# Antibody mutations against BolA

The target, cell division protein BolA from unclassified Gammaproteobacteria: MNIKSIEDELQNAFPDSQIRVSSEGKLLKLNIKALQFKNITKVKRQQMIYAVINHRIKTGEVHAVSISATGPNEVEK

The starting antibody Fv: VH: QVQLQQSGPDVVRPGVSVKISCKGSGYTFTRYTMHWVKQSHAKSLEWIGVIGTLFGIPKYNQKFKGKAAITVDKSSSTAYLELARLTSEDSAIYYCASSSHYYILEYWGQGTSVTVSS VL: DIVLTQSPATLSVTPGDSVSLSCRASQTVSNRLHWYQQKSHESPRLLIKYTSERVSGIPSRFSGSGSGTDFTLSINSVETEDFGMYFCQQVYDSTLTFGAGTKLELK

Computed backbone of the complex, before any changes:
């Protein structure tokens, strides 16, 4: 699993975001705070993130994804 | 072969605005960011900002907030820089540059000269 | 903003000379410093990324070194096509900044 490449793809889609990427085996863990998440649902936020990374799931590089997606001025759960 | 083709030069009067285009080809446009860079007569380079092309979200150098607006039309693989309320200090060459790796400016357009003449 | 100070402002050399161009940052930029070449009437061209990683197609006479606040671009045996401006750029801070450049010119 190429963590740096995944981070770069996410940063390119969300330029002014705070991104943390890590893995546990084939589990990809994402923590993303992004301006474009303002006033959109958690489902929509996950859909945007999957639009960036789904090609890695299709190739088998990633088996599962844990997503924490927060908007500006939001406190994570 | 990656190409960034910019719109032609502009000579304008103070107080008006201009909009510069940058069309990308030879790569997957939505996987790269597009940056804008100003080069003044002293040959110094200033980063204006970046746009994520997939979702159209810009980030600006604070110095250029209120002066510059960066937009994208992903259906035409084109990014735009609009400069408002031009003064002689805005006279420069403006470059677009694309990046697949966070802020590494891999490919550059040919530049667009803007001259603000009173 | 992180200030990048390039020295010297101008280097006058004869082809075959070896030169070093300095870039100093006002605070650490780790290894997140890139080098660009700009020939007369051309767009900038990426030479070196992440301090020392030569981009594909860049001649081996170009090399980069340094870390933290002090960085060097070295050109071993300058060729006539090497004359022009050289800029360093940092990407450590959220606002990208460039140095003012070093002009490499024929003596």
């Amino acid at each position: 699993m190429n963590i740096k490449s995944i981070e770069d793809e996410l940063q390119n889609a969300f330029p002014d975001s705070q991104i943390r990427v890590s893995s546990e085996g084939k589990l990809l863990k994402l923590n993303i705070k992004a301006l474009q998440f303002k006033n959109i649902t958690k489902v929509k936020r996950q859909q945007m993130i999957y639009a960036v990374i789904n090609h890695r799931i299709k190739t088998g590089e990633v088996h599962a994804v844990s997503i924490s997606a927060t908007g500006p001025n939001e406190v994570e759960k | 072969q990656v190409q960034l083709q910019q719109s032609g030069p502009d000579v304008v009067r103070p107080g008006v605005s201009v909009k510069i285009s940058c069309k990308g080809s030879g790569y997957t446009f939505t996987r790269y960011t597009m940056h804008w860079v100003k080069q003044s007569h002293a040959k110094s380079l200033e980063w204006i900002g970046v746009i994520g092309t997939l979702f159209g979200i810009p980030k600006y150098n604070q110095k250029f907030k209120g002066k510059a607006a960066i937009t994208v039309d992903k259906s035409s693989s084109t990014a735009y820089l609009e400069l408002a309320r031009l003064t002689s200090e805005d006279s420069a060459i403006y470059y677009c540059a694309s990046s697949s790796h966070y802020y590494i400016l891999e490919y550059w357009g040919q530049g667009t000269s803007v001259t603000v003449s009173s | 903003d992180i200030v990048l100070t390039q020295s010297p402002a101008t280097l006058s050399v004869t082809p075959g000379d070896s030169v070093s161009l300095s870039c100093r940052a006002s605070q650490t930029v780790s290894n997140r410093l890139h080098w660009y070449q700009q020939k007369s009437h051309e767009s900038p061209r990426l030479l070196i990324k992440y301090t020392s990683e030569r981009v594909s197609g860049i001649p081996s006479r170009f090399s980069g070194s340094g870390s933290g606040t002090d960085f060097t671009l070295s050109i071993n045996s300058v060729e006539t096509e090497d004359f022009g401006m050289y800029f360093c750029q940092q990407v450590y801070d959220s606002t990208l900044t460039f140095g003012a450049g070093t002009k490499l010119e024929l003596k």

The site comprises the target's helical residues K4, D8, Q11, N12, A13, Q36, M48, A51 and V52, and its loop residues F14, P15 and D16. Numbering is sequential along each chain. All structures and binding effects here are computed, not measured. Each variant is built on and compared with the working design, the best so far.

## Variant 1

Problem: Heavy-chain G52 grazes target N12 and P15, K59 packs against P15 and salt-bridges D16, and Y102 rests on Q11. What do G52T, K59Y and Y102T do?

Solution: The predicted effect is strongly negative, and the variant is dropped. No reliable pose emerges. Threonine may crowd the glycine's space, and tyrosine cannot keep the salt bridge, but neither cause is isolated.

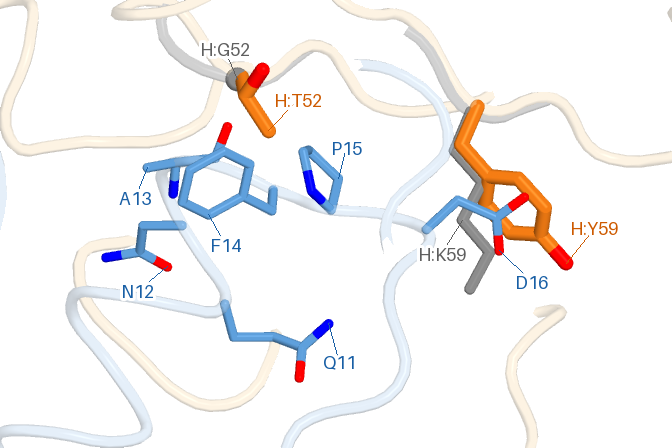
Heavy-chain K59Y and G52T, overlaid on the earlier pose near target N12, P15 and D16, with old side chains gray, new ones orange and target residues blue. Only one of the repeated predictions is pictured each time, with dashes for its possible hydrogen bonds; only those that persist from model to model count as bonds in the text.

## Variant 2

Problem: Heavy-chain H101 hydrogen-bonds to target D8, while light-chain R32 makes no lasting contact. How do H101Q and R32K fare?

Solution: The predicted effect is neutral, so the working design stands. Q101 only brushes D8 and N12, K32 stays unengaged, and heavy-chain R31 gains packing against target H55. The D8 hydrogen bond appears dispensable.

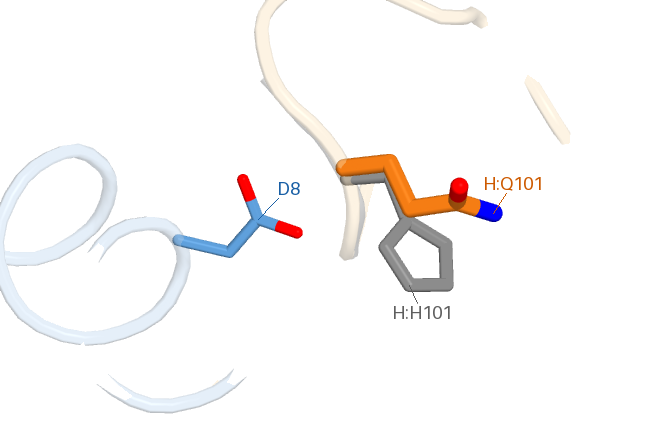
Heavy-chain H101Q beside target D8.

## Variant 3

Problem: Heavy-chain L54 packs against target V52, and Y102 against Q11. What follows from L54I and Y102H?

Solution: With a neutral predicted effect, neither is kept. I54 merely grazes A13, H102 packs against and hydrogen-bonds to D8, and heavy-chain R31 loses its backbone hydrogen bond to N12. Gains and losses may cancel.

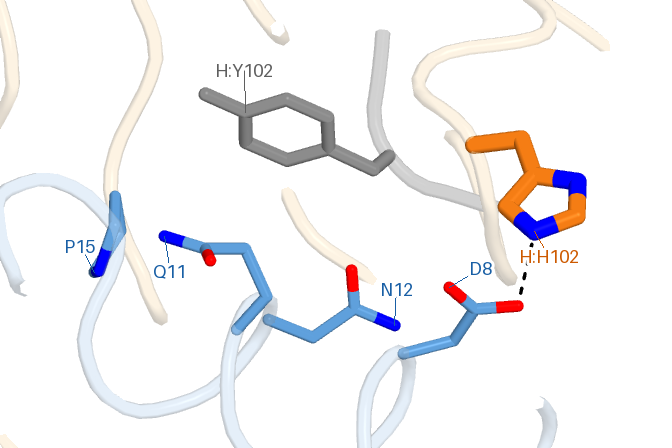
Heavy-chain Y102H near target D8, Q11, N12 and P15.

## Variant 4

Problem: Heavy-chain I51 and Y103 each lightly touch target P15. What happens with I51H and Y103R?

Solution: Both are dropped, as the predicted effect is strongly negative. The pose becomes uncertain. Such faint contacts explain little; the original residues may support the antibody's own loops.

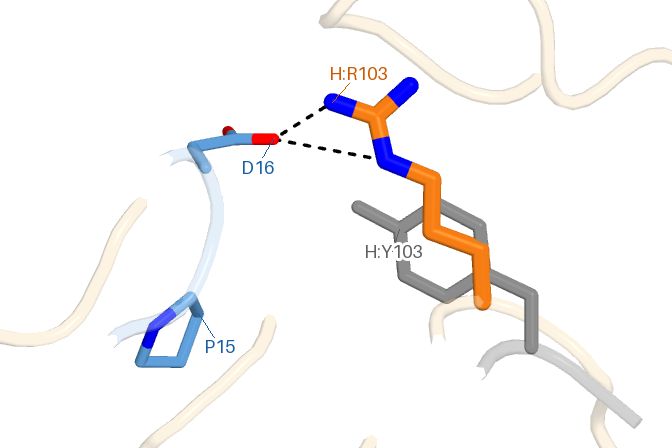
Heavy-chain Y103R near target P15 and D16.

## Variant 5

Problem: Heavy-chain L54 meets target V52, and F55 lies against A13, F14 and M48. Light-chain Y50 grazes K4. What do L54I, F55M and Y50F yield?

Solution: A large negative effect is predicted, and none is kept. There is no dependable pose. Since variant 3 tolerates L54I, suspicion falls on losing the F55 ring from its nonpolar patch, though Y50F may contribute.

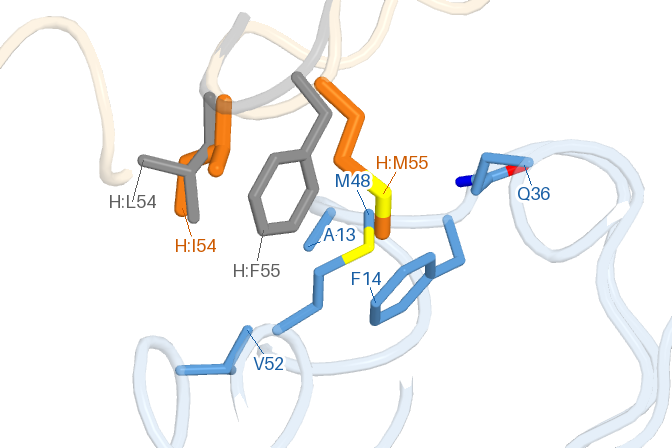
Heavy-chain F55M and L54I, overlaid on the earlier pose by target A13, F14, M48 and V52.

## Variant 6

Problem: Heavy-chain H101 hydrogen-bonds to target D8, and light-chain R32 lacks a steady partner. What about H101E with R32K?

Solution: The predicted effect is negligible, leaving the working design unchanged. E101 salt-bridges K4 but sits near the like-charged D8, and K32 remains unengaged. Heavy-chain R31 loses its salt bridge to E9. Attraction and repulsion plausibly offset each other.

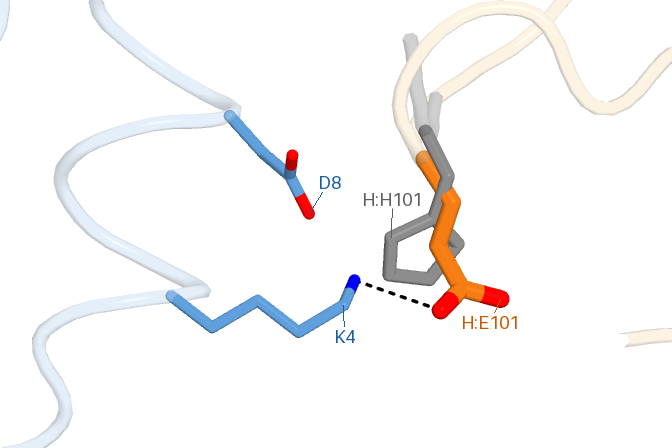
Heavy-chain H101E with target K4 and D8.

## Variant 7

Problem: Heavy-chain S99 brushes target N12, H101 hydrogen-bonds to D8, and Y102 packs against Q11. How do S99G, H101N and Y102I perform?

Solution: The predicted effect is positive, and all three enter the working design. G99 has no steady contact, N101 packs against D8, and I102 covers Q11 and P15 while its backbone hydrogen-bonds to N12. The loop probably seats more closely, though no mutation can be credited alone.

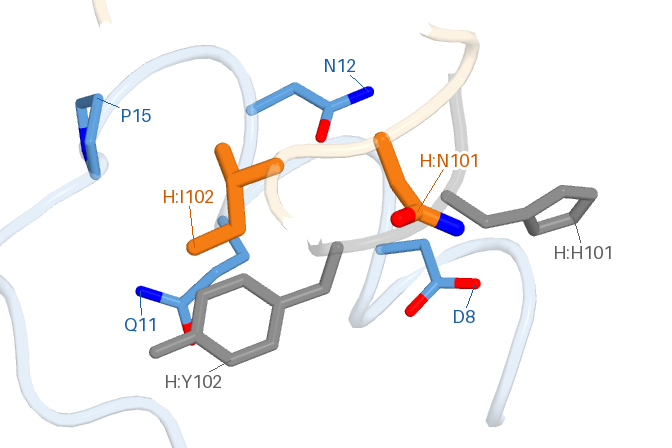
Heavy-chain Y102I and H101N near target D8, Q11, N12 and P15.

## Variant 8

Problem: Heavy-chain T33 packs against target N12, and N101 against D8. What results from T33L and N101R?

Solution: The predicted effect is strongly negative, so both are discarded. L33 contacts N12 and P15, and R101 salt-bridges D8, but heavy-chain S100 and I102 lose their backbone hydrogen bonds to N12. The larger side chains may displace the loop, costing more than the new contacts repay.

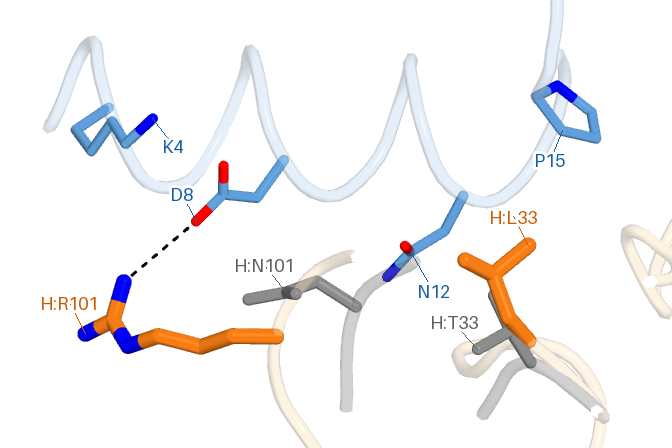
Heavy-chain N101R and T33L near target D8, N12 and P15.

## Variant 9

Problem: Heavy-chain I57 spans target F14, P15 and Q36, and N101 rests on D8. What do I57A and N101D bring?

Solution: Their predicted effect is negative, and the working design stays. A57 retains only Q36, D101 puts negative charge near D8, and heavy-chain L54 leaves V52. Lost packing and repulsion, without the K4 salt bridge of variant 6, may both matter.

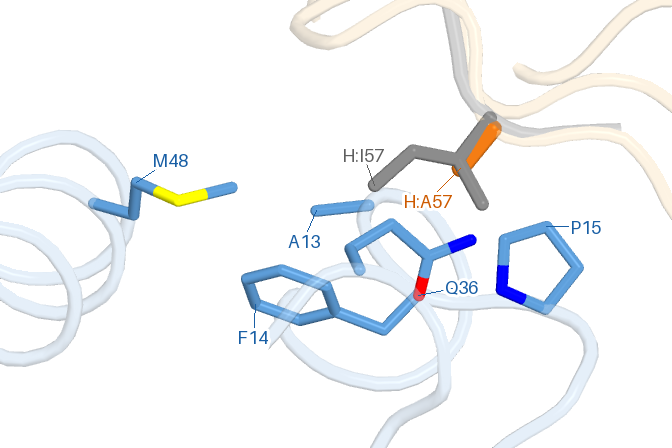
Heavy-chain I57A near target F14, P15 and Q36.

## Variant 10

Problem: Heavy-chain G52 skims target N12 and P15; F55 contacts A13, F14, M48 and V52; and I57 contacts F14, P15 and Q36. How do G52L, F55D and I57V fare?

Solution: The variant is dropped for a strongly negative predicted effect. Its pose is unresolved. Aspartate suits a nonpolar patch poorly, and leucine may not fit where glycine sits.

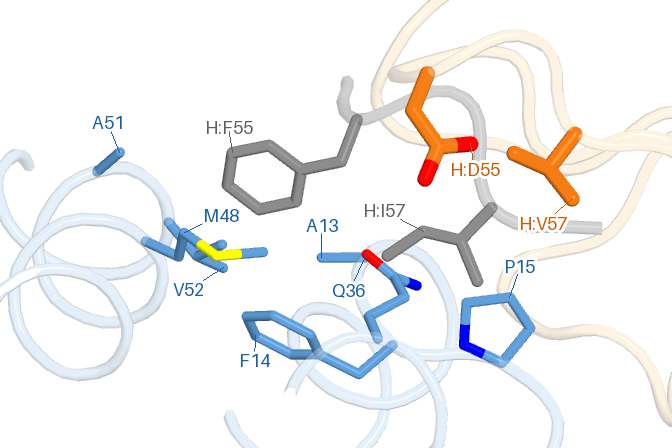
Heavy-chain F55D and I57V near target A13, F14, P15 and M48.

## Variant 11

Problem: Heavy-chain I51 grazes target P15, and F55 covers A13, F14, M48 and V52. What do I51F and F55I do?

Solution: Here the predicted effect is strongly negative, and neither is retained. No trustworthy pose results. Hydrophobicity alone may not replace a flat ring at 55, although I51F could instead distort the loop.

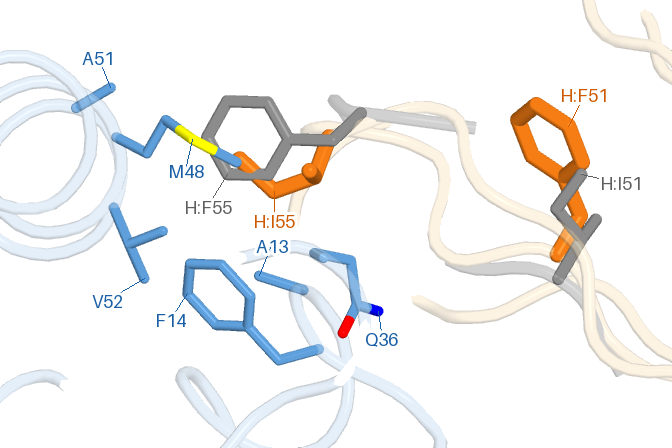
Heavy-chain F55I and I51F near target A13, F14, M48 and V52.

## Variant 12

Problem: Heavy-chain L54 rests on target V52, and N101 on D8. What follows from L54D and N101H?

Solution: A strongly negative effect is predicted, so both are left behind. D54 has no lasting contact, while H101 packs against and hydrogen-bonds to D8. Histidine makes that bond in the starting design too, so charge beside the nonpolar patch is the likelier cause.

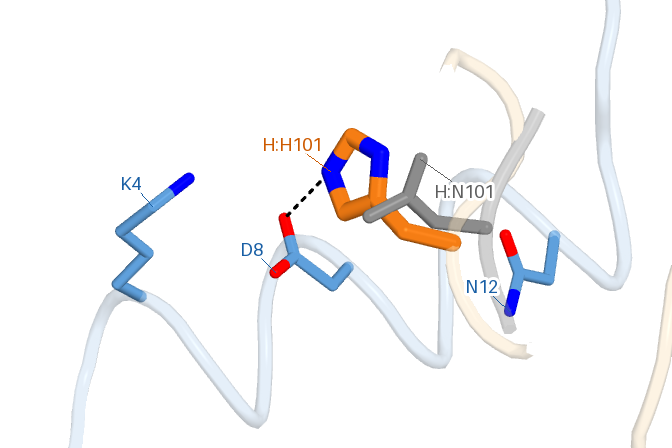
Heavy-chain N101H near target K4, D8 and N12.

## Variant 13

Problem: The backbones of heavy-chain S100 and I102 hydrogen-bond to target N12. I102 also packs against Q11 and P15, and Y103 brushes Q11. What about S100Y, I102T and Y103N?

Solution: The predicted effect is negative, and none is adopted. Both backbone bonds survive, Y100 packs against E9, and T102 adds a hydrogen bond to N12. However, T102 loses the Q11 and P15 packing, N103 disengages, and heavy-chain L54 leaves V52. The additions apparently fail to replace that packing.

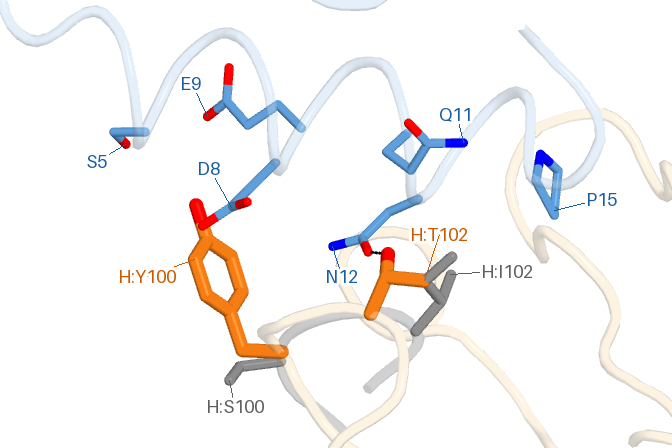
Heavy-chain I102T and S100Y near target E9, Q11, N12 and P15.

## Variant 14

Problem: Heavy-chain G52 lightly touches target N12 and P15, and K59 packs against P15 and D16. What do G52K and K59R yield?

Solution: Neither is kept, because the predicted effect is strongly negative. No reliable pose is found. Arginine preserves the charge at 59, so crowding at 52 seems likelier, consistent with variants 1 and 10.

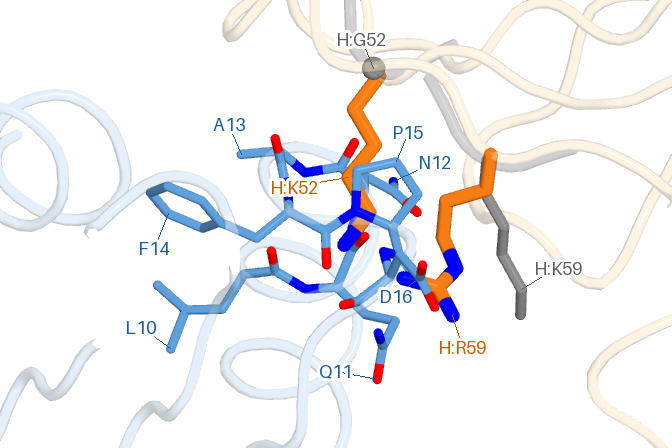
Heavy-chain G52K and K59R, overlaid on the earlier pose near target N12, P15 and D16.

## Variant 15

Problem: In the working design, heavy-chain R31 only grazes target E9 and N12, and P58 has no steady contact. How do R31I and P58T perform?

Solution: Together they have a positive predicted effect and join the working design. The I31 backbone hydrogen-bonds to N12, T58 remains unengaged, and heavy-chain K59 loses its P15 packing. The restored N12 bond may help, but the contacts do not settle which mutation matters.

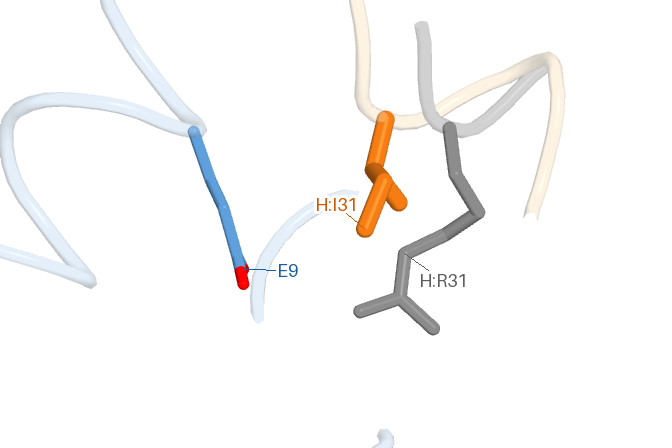
Heavy-chain R31I near target E9.

## What BolA wants from a binder

The best design is variant 15, with heavy-chain R31I, P58T, S99G, H101N and Y102I: VH: QVQLQQSGPDVVRPGVSVKISCKGSGYTFTIYTMHWVKQSHAKSLEWIGVIGTLFGITKYNQKFKGKAAITVDKSSSTAYLELARLTSEDSAIYYCASGSNIYILEYWGQGTSVTVSS VL: DIVLTQSPATLSVTPGDSVSLSCRASQTVSNRLHWYQQKSHESPRLLIKYTSERVSGIPSRFSGSGSGTDFTLSINSVETEDFGMYFCQQVYDSTLTFGAGTKLELK

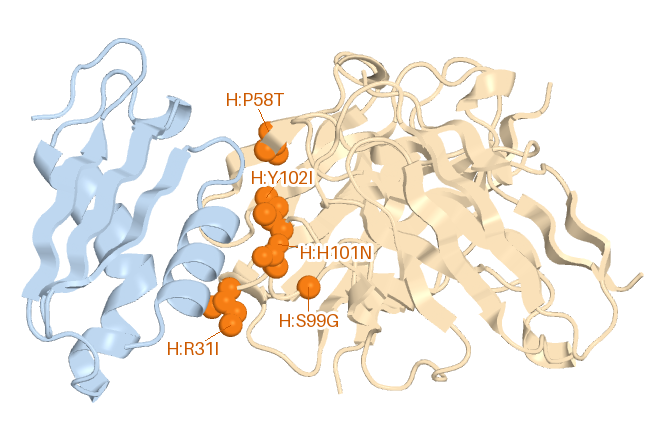
The final complex, with the target pale blue, the binder pale orange and side chains differing from the start as orange spheres.

Its predicted binding is far better than the starting design's, and its modelled interface is confident.

The predictions favor surrounding target N12 with backbone hydrogen bonds from heavy-chain positions 31, 100 and 102, with T33 packed alongside. They also favor nonpolar coverage: heavy-chain F55 on target A13, F14, M48 and V52, L54 on V52, I57 on F14, P15 and Q36, and I102 on Q11 and P15. Neutral, polar heavy-chain N101 suits target D8, while K59 lies against D16.

They disfavor enlarging heavy-chain G52, replacing I51 or F55, shortening I57, placing an acid at 54, or trading the N12 backbone bonds for a salt bridge. Each warning rests on combined mutations and remains an inference.